# Editing a minibinder against a SpoIIAA-like protein

The target was a SpoIIAA-like protein from Puniceibacterium, possibly a single domain of it.

Target sequence: MPVGYKIRADFSVMVATFYGDVVVDEIRDALLDYQKDPGFDGRYCVLADLADCSFPEGNFDDYVQLAYRLRSHFEVRDPNSRTAFFAPEDVGFGISRMYQTIAADRASYTMEVFRTAEEALRFVRVDPQAPGAADLLRRV

Starting binder sequence: MTEEQKKEYEELKKLVAEAFLGEKVKELFSGNPLTKEEKEKSKEAWKKLAKKLDKAQQTEEGKKMFKDIMEQ

Structure prediction before any mutation:
């Protein structure tokens, strides 16, 4: 799957890892699958890892539709939760900023885009120096 | 949306389409390396888009435009 996720209850975070060629349907499916997962917890922050992936196609309205399709996810997330997009490259940064801007009015929780792992981890309330924290962004 | 908001919405769609066109070309020719100039052009397209989004997000007119886009 070009977008997979792991629930890390030890950090109270879900990590969504983007692999290979990513399009909006794969993002949608991962988040809808997550909210049906027995380990789902709307209080968990979400860490989206876009450090090593490609976005071979898309347009603005695809991401508008993505935000619309994810409205049930916005409803089940705790308003105090956060989503950090870890996007060190310009493509992922730009796409993440676009989605954040489109979804900002509908999502009750805060989203932000970062180019460094340290900033992204801190935003999801993980001490980057805590044991195991760096492994949250380890690709296997 | 107002006519000015519709115009800005069309401009955003064009900027995004332009940025993704560069990504589609990379995929289709993944076995052929891009020149330094092509790589820099692609990076600048995504940077330009991000800057425009940041500015639009900072004004009440821009925030209302995005709200109206989601309500269509």
């Amino acid at each position: 799957m070009p977008v997979g996720y792991k629930i890390r209850a030890d950090f109270s975070v879900m990590v969504a890892t983007f692999y290979g060629d990513v399009v909006v349907d794969e993002i949608r499916d991962a988040l809808l699958d997550y909210q049906k997962d027995p380990g789902f917890d709307g209080r968990y922050c979400v860490l989206a890892d876009l450090a090593d992936c490609s976005f071979p196609e898309g347009n603005f309205d695809d991401y508008v539709q993505l935000a619309y399709r994810l409205r049930s996810h916005f409803e089940v997330r705790d308003p105090n939760s956060r989503t950090a997009f870890f996007a060190p490259e310009d493509v992922g940064f730009g796409i993440s900023r676009m989605y954040q801007t489109i979804a900002a009015d509908r999502a009750s929780y805060t989203m932000e885009v970062f180019r460094t792992a340290e900033e992204a981890l801190r935003f999801v309330r993980v001490d980057p120096q805590a044991p195991g924290a760096a492994d949250l962004l380890r690709r296997v | 949306m107002t006519e000015e908001q519709k115009k800005e919405y069309e401009e955003l769609k064009k900027l995004v389409a332009e940025a993704f066109l560069g990504e589609k070309v990379k995929e289709l020719f993944s076995g052929n390396p891009l020149t330094k100039e092509e790589k820099e052009k692609s990076k600048e397209a995504w940077k330009k888009l991000a800057k425009k989004l940041d500015k639009a997000q900072q004004t009440e007119e821009g925030k209302k435009m995005f709200k109206d886009i989601m309500e269509q």

All structures and binding outcomes described here were computed, not measured.

## 1. F20L

The first baseline was the starting binder. Its F20, on helix 1, lay against target residues E57, G58, N59, Y63 and I95. The predicted verdict on F20L was that it strongly destabilized binding, and the edit was dropped.

The candidate could not be placed reliably on the target. Leucine is hydrophobic but smaller than phenylalanine, and probably could not replace a flat ring bridging a target loop and two helices.

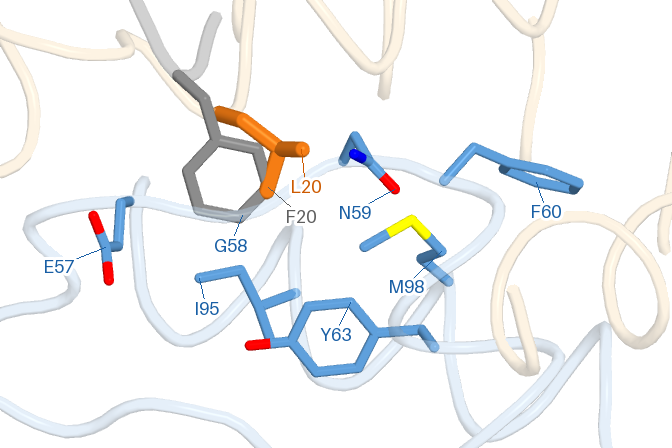
F20L overlaid on the baseline pose near target E57, G58, N59, Y63 and I95, with the old side chain gray, the new one orange and target residues blue. Each close-up shows one of several predicted models, with close polar atoms joined by dashes; the text goes by what most predictions agree on, which may be fewer bonds.

## 2. F20V

This edit put valine in place of the same ring, between the target's E57–N59 loop, Y63 and I95. Under F20V, predicted binding was much worse, so F20 stayed.

Again, no dependable bound structure emerged. Valine is even shorter than leucine, and the two results suggested that this site needed size or aromatic shape as well as hydrophobicity.

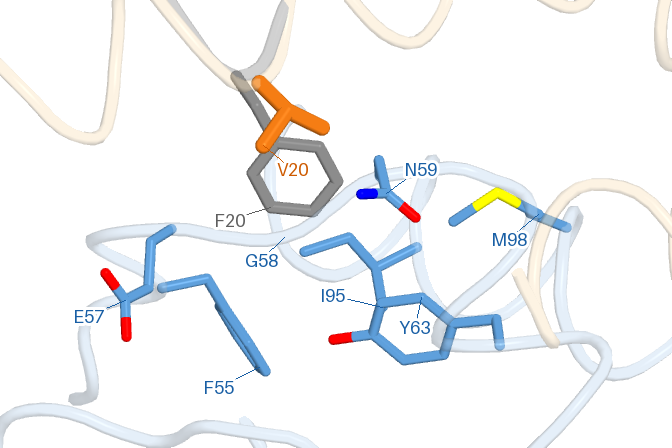
F20V overlaid on the baseline pose, with target E57, G58, N59, Y63 and I95.

## 3. E23Q

Binder E23, on helix 1, rested against target P56 and V91. The E23Q candidate's affinity was estimated to be lower than the baseline's, and it was set aside.

Q23 traded those contacts for a hydrogen bond to the backbone of target F55, which binder F20 now also touched. Glutamine keeps glutamate's shape without its charge, so either the charge or the original packing may have been worth more than the new bond.

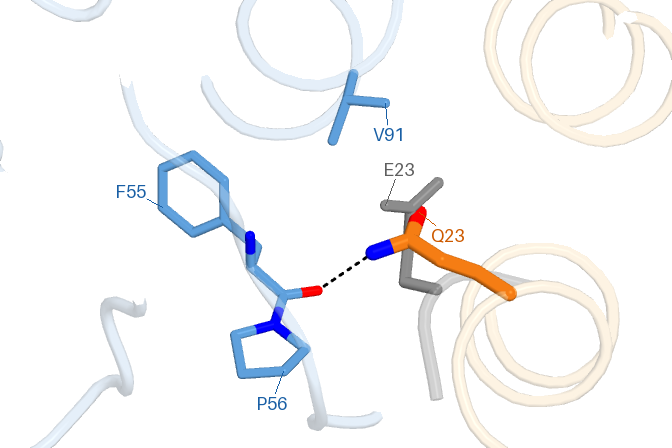
E23Q with target F55, P56 and V91.

## 4. Y9K

Binder Y9, early in helix 1, leaned on target F60 and formed a hydrogen bond with target D61. With Y9K made, the baseline was expected to remain the better binder by far.

The candidate's position on the target was uncertain. Lysine could in principle pair with D61, but a flexible, charged chain was probably a poor substitute for tyrosine's rigid ring and hydroxyl.

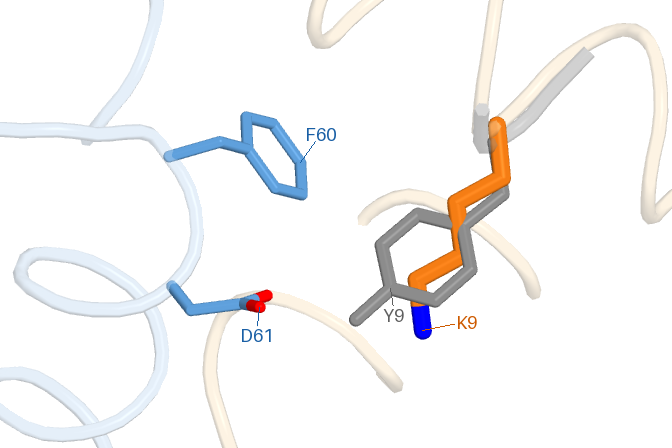
Y9K overlaid on the baseline pose, with target F60 and D61.

## 5. L12Q

Binder L12, on helix 1, only grazed target F60. After L12Q, the complex was predicted to form far less readily, and leucine was retained.

No trustworthy pose was found, and so slight a contact hardly explained the loss. Leucine may have helped hold the binder's helices together, a job that polar glutamine does poorly.

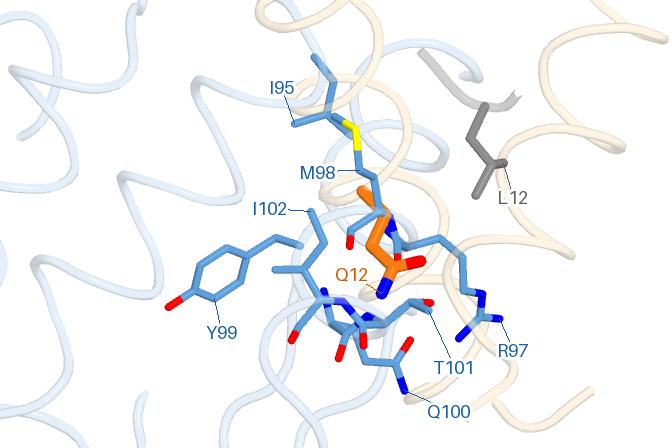
L12Q overlaid on the baseline pose, with target residues I95 and R97 to I102.

## 6. L53K

Binder L53, on helix 2, nestled against R97, M98 and T101 of a target helix. L53K was predicted to be strongly destabilizing for binding and was discarded.

Its binding mode could not be established. Lysine would bring a positive charge against nonpolar M98 and close to the already positive R97, both likely penalties.

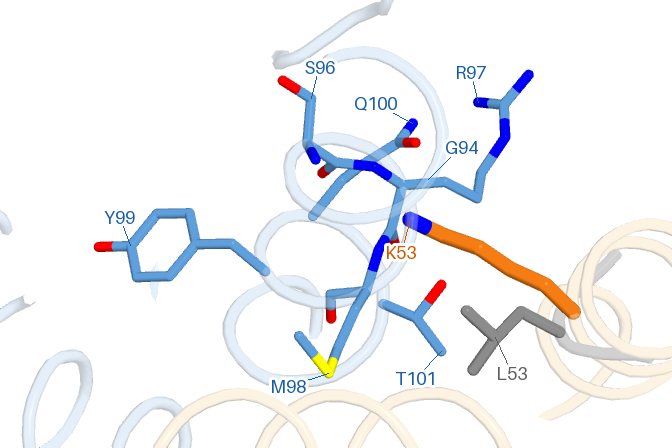
L53K overlaid on the baseline pose, with target R97, M98 and T101.

## 7. Q57L

Binder Q57, one turn along helix 2, touched target T101. Under Q57L, computed binding was far worse, and the baseline stood.

The candidate had no well-defined place on the target. A single packing contact did not explain this, although the surroundings of T101 may have suited a slender polar side chain better than a branched hydrophobic one.

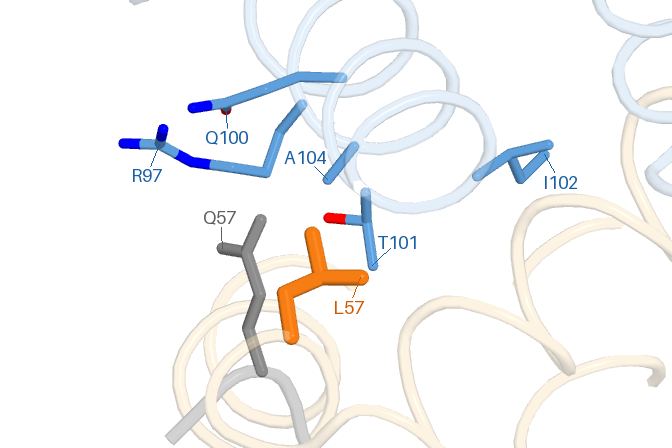
Q57L overlaid on the baseline pose, with target R97, Q100, T101 and A104.

## 8. E23I

This candidate revisited binder E23, the neighbor of target P56 and V91. Its affinity with isoleucine there was estimated to be far below the baseline's, so glutamate remained.

The modelled pose was unreliable. Although P56 and V91 are nonpolar, isoleucine branches close to the backbone and may have fitted badly. Both replacements also removed a negative charge, which could have mattered even without an observed salt bridge in the model.

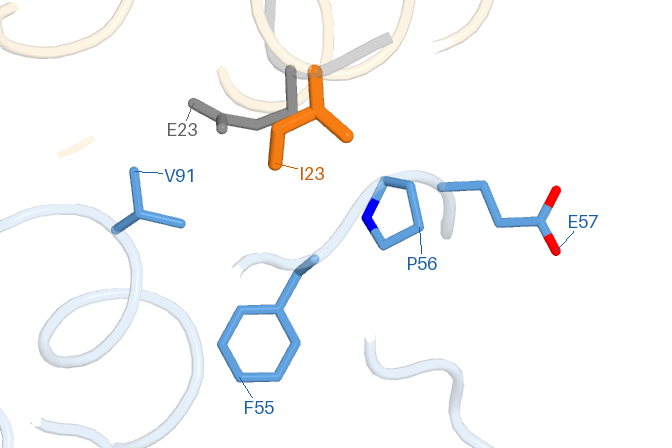
E23I with target F55, P56, E57 and V91.

## 9. K47Y

Binder K47, on helix 2, lay against target D90. The prediction for K47Y left the baseline as much the better binder, and the edit was not adopted.

No convincing complex was obtained. Tyrosine put a bulky, neutral ring beside an acidic residue, probably sacrificing the attraction that lysine's positive charge had supplied.

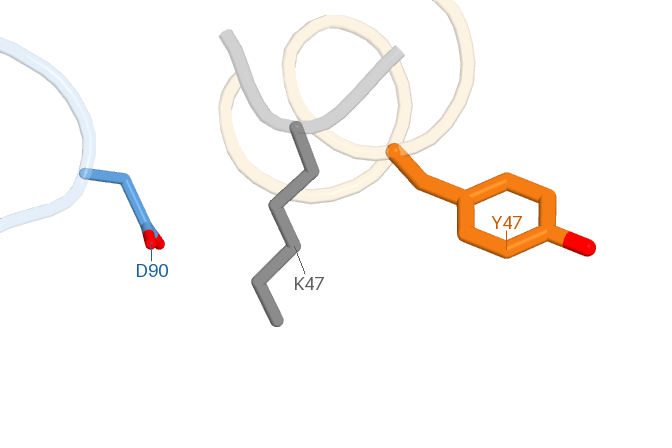
K47Y overlaid on the baseline pose, with target D90.

## 10. E27R

Binder E27, on helix 1, made only marginal contact with target P56. With E27R, the complex was expected to form about as readily as before, so the baseline was unchanged.

R27 formed a salt bridge with target D21 and settled against P56, while binder A50 lost contact with target F93. The gain and loss may have cancelled. Salt bridges at an interface's edge also often add little, because water competes for both charges.

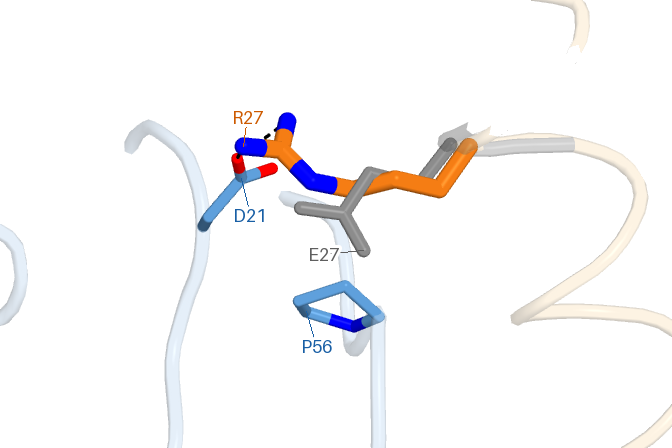
E27R with target D21 and P56.

## 11. E71I

Binder E71, near the end of helix 3, just brushed target R106. The computed verdict on E71I was a large destabilization of binding, and it went no further.

I71 brushed R106 just as lightly, so the contacts did not account for the drop. Possibly the negative charge had attracted that arginine from a distance.

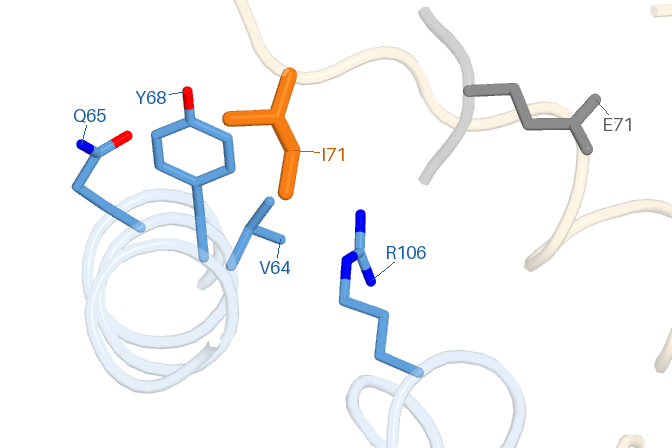
E71I with target V64, Q65, Y68 and R106, the old binder overlaid on the new pose.

## 12. Y9F

This edit removed only the hydroxyl of binder Y9, the residue that touched target F60 and hydrogen-bonded to D61. Under Y9F, predicted binding was much worse, and tyrosine was kept.

The pose became uncertain even though the ring remained. Together with Y9K, this suggested that the hydroxyl, held toward D61 by the ring, helped anchor this baseline's arrangement.

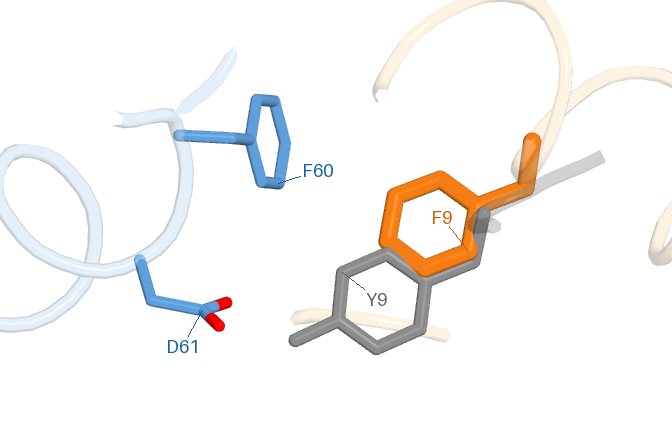
Y9F with target F60 and D61.

## 13. K47R

Here arginine replaced binder K47, which rested on target D90. The K47R candidate's affinity was estimated to be higher than the baseline's, and it became the new baseline.

R47 kept the contact and added a salt bridge to D90, while binder K43 also came against that aspartate. Arginine's longer reach and flat guanidinium group suit a carboxylate well. Set beside K47Y, this pointed to a preference for a well-placed positive charge.

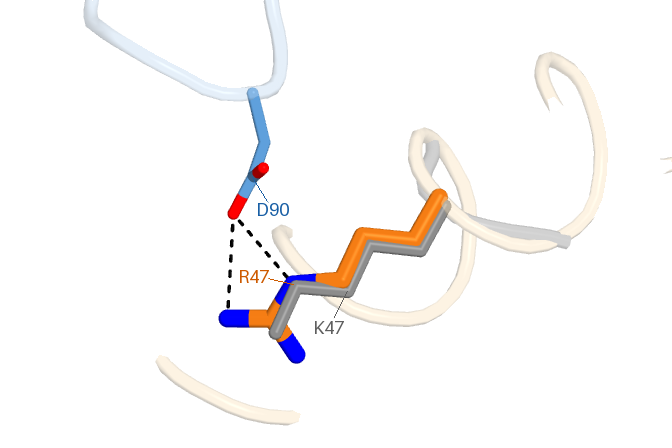
K47R with target D90.

## 14. F20L

Leucine was tested at binder position 20 with R47 now present. In the starting design, F20 had spanned target E57 to N59, Y63 and I95. With this edit made, the baseline was predicted to be the far better binder, so it stood.

Once more, the candidate could not be positioned with confidence. The salt bridge at D90 apparently could not compensate for losing the ring.

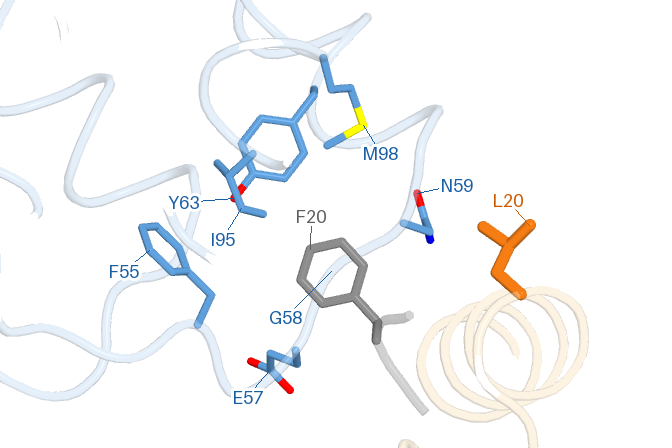
F20L in the R47 binder, overlaid on the baseline pose with target E57, G58, N59, Y63 and I95.

## 15. V16I

Binder V16, on helix 1, sat against target N59, F60 and M98. After V16I, the complex was predicted to form more readily, and the edit joined K47R in the baseline.

The binder shifted on the target. Of those three residues, I16 touched only F60, but binder F20 gained F60 and M98, and binder W46 gained M98. Meanwhile, binder Y9 and K13 left F60, and Y9 lost its hydrogen bond to D61.

One extra carbon seemed to have reseated the binder so that its aromatic rings fitted the hydrophobic surface better. The Y9 bond, apparently important earlier, was dispensable in this pose.

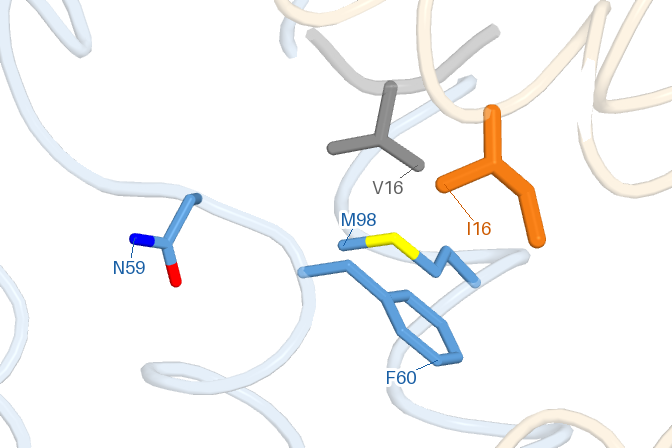
V16I with target N59, F60 and M98.

## 16. W46F

In the new baseline, binder W46 on helix 2 covered target V91, G94, I95 and M98. W46F was predicted to destabilize binding severely and was rejected.

F46 still met V91, G94 and I95 but no longer reached M98. Glycine has no side chain, so G94 leaves room on the helix surface that tryptophan's double ring probably filled more completely.

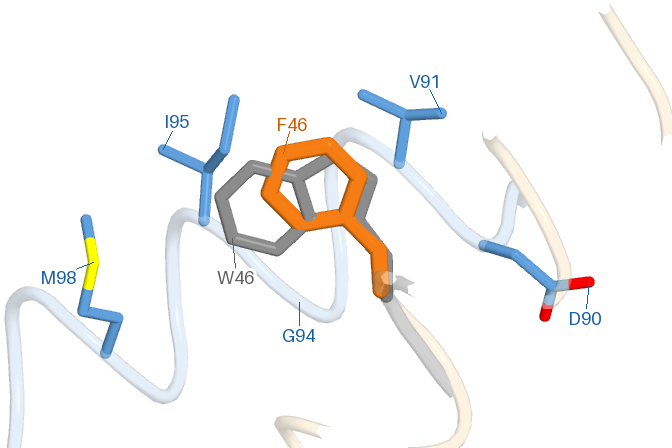
W46F with target D90, V91, G94, I95 and M98.

## 17. A50E

Binder A50, on helix 2, fitted against target F93 and R97. Under A50E, modelled binding was far worse, so alanine stayed.

No credible pose resulted. Glutamate might have paired with R97, but the helices probably lay too close here to admit a longer side chain, especially a charged one beside F93.

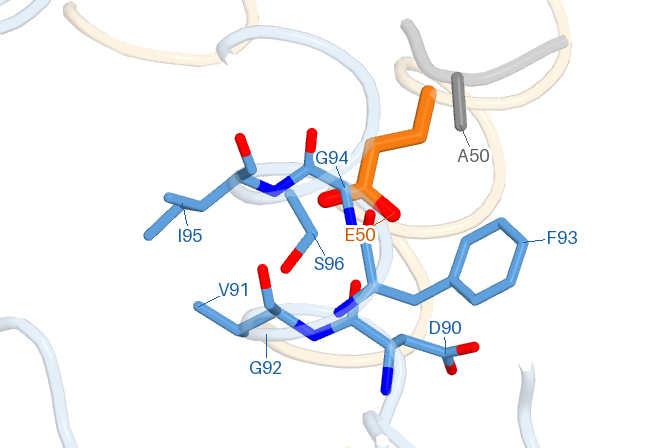
A50E overlaid on the baseline pose, with target residues D90 to S96.

## 18. M70I

Binder M70, on helix 3, contacted target F60, V64 and I102. The M70I candidate's affinity was estimated to be close to the baseline's, and the edit was not carried forward.

I70 retained V64 and I102 but lost F60. This patch seemed to accept either hydrophobic shape, perhaps because several other binder residues already covered F60.

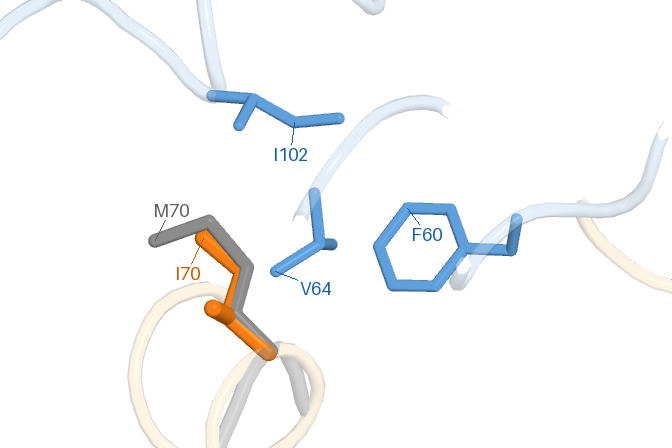
M70I with target F60, V64 and I102.

## The final design

The best design was V16I + K47R. It had a confidently modelled interface and was predicted to bind better than the starting binder.

Final binder sequence: MTEEQKKEYEELKKLIAEAFLGEKVKELFSGNPLTKEEKEKSKEAWRKLAKKLDKAQQTEEGKKMFKDIMEQ

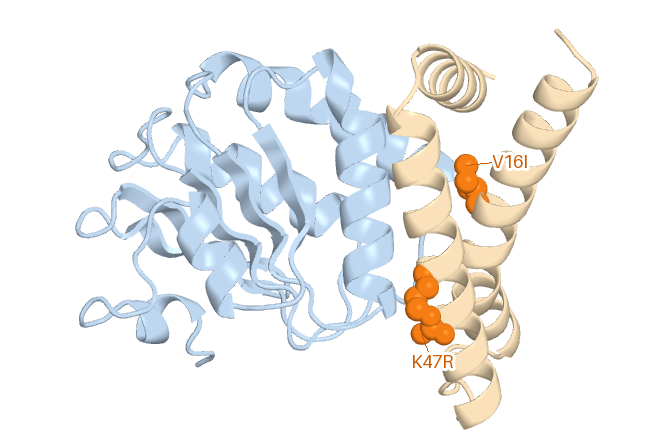
The whole final complex, with the target pale blue, the binder pale orange and the side chains that differ from the start as orange spheres.

## What the target wanted

The predictions favored large aromatics at the center of the interface: binder F20 against target G58 to F60, Y63 and M98, and binder W46 across target V91, G94, I95 and M98. Around them, they favored isoleucine at binder position 16 beside target F60, a small residue at 50 and a hydrophobic one at 53. Binder F66, I69 and M70 completed the cover of target F60, V64 and I102, with isoleucine also tolerated at 70.

Among the polar contacts, the predictions favored arginine at binder position 47, facing target D90. Binder D54 and K67 formed salt bridges with target R97 and D105, although neither was tested by an edit.

The changes to avoid were smaller side chains at binder positions 20 and 46, charges at 50 and 53, glutamine at 12, and hydrophobic replacements for E23, Q57 or E71. Glutamate was also preferred to glutamine at 23, and tyrosine was favored at 9 in the original pose. An added hydrogen bond or salt bridge did not by itself ensure better predicted binding, since its value seemed to depend on how well the surrounding packing held.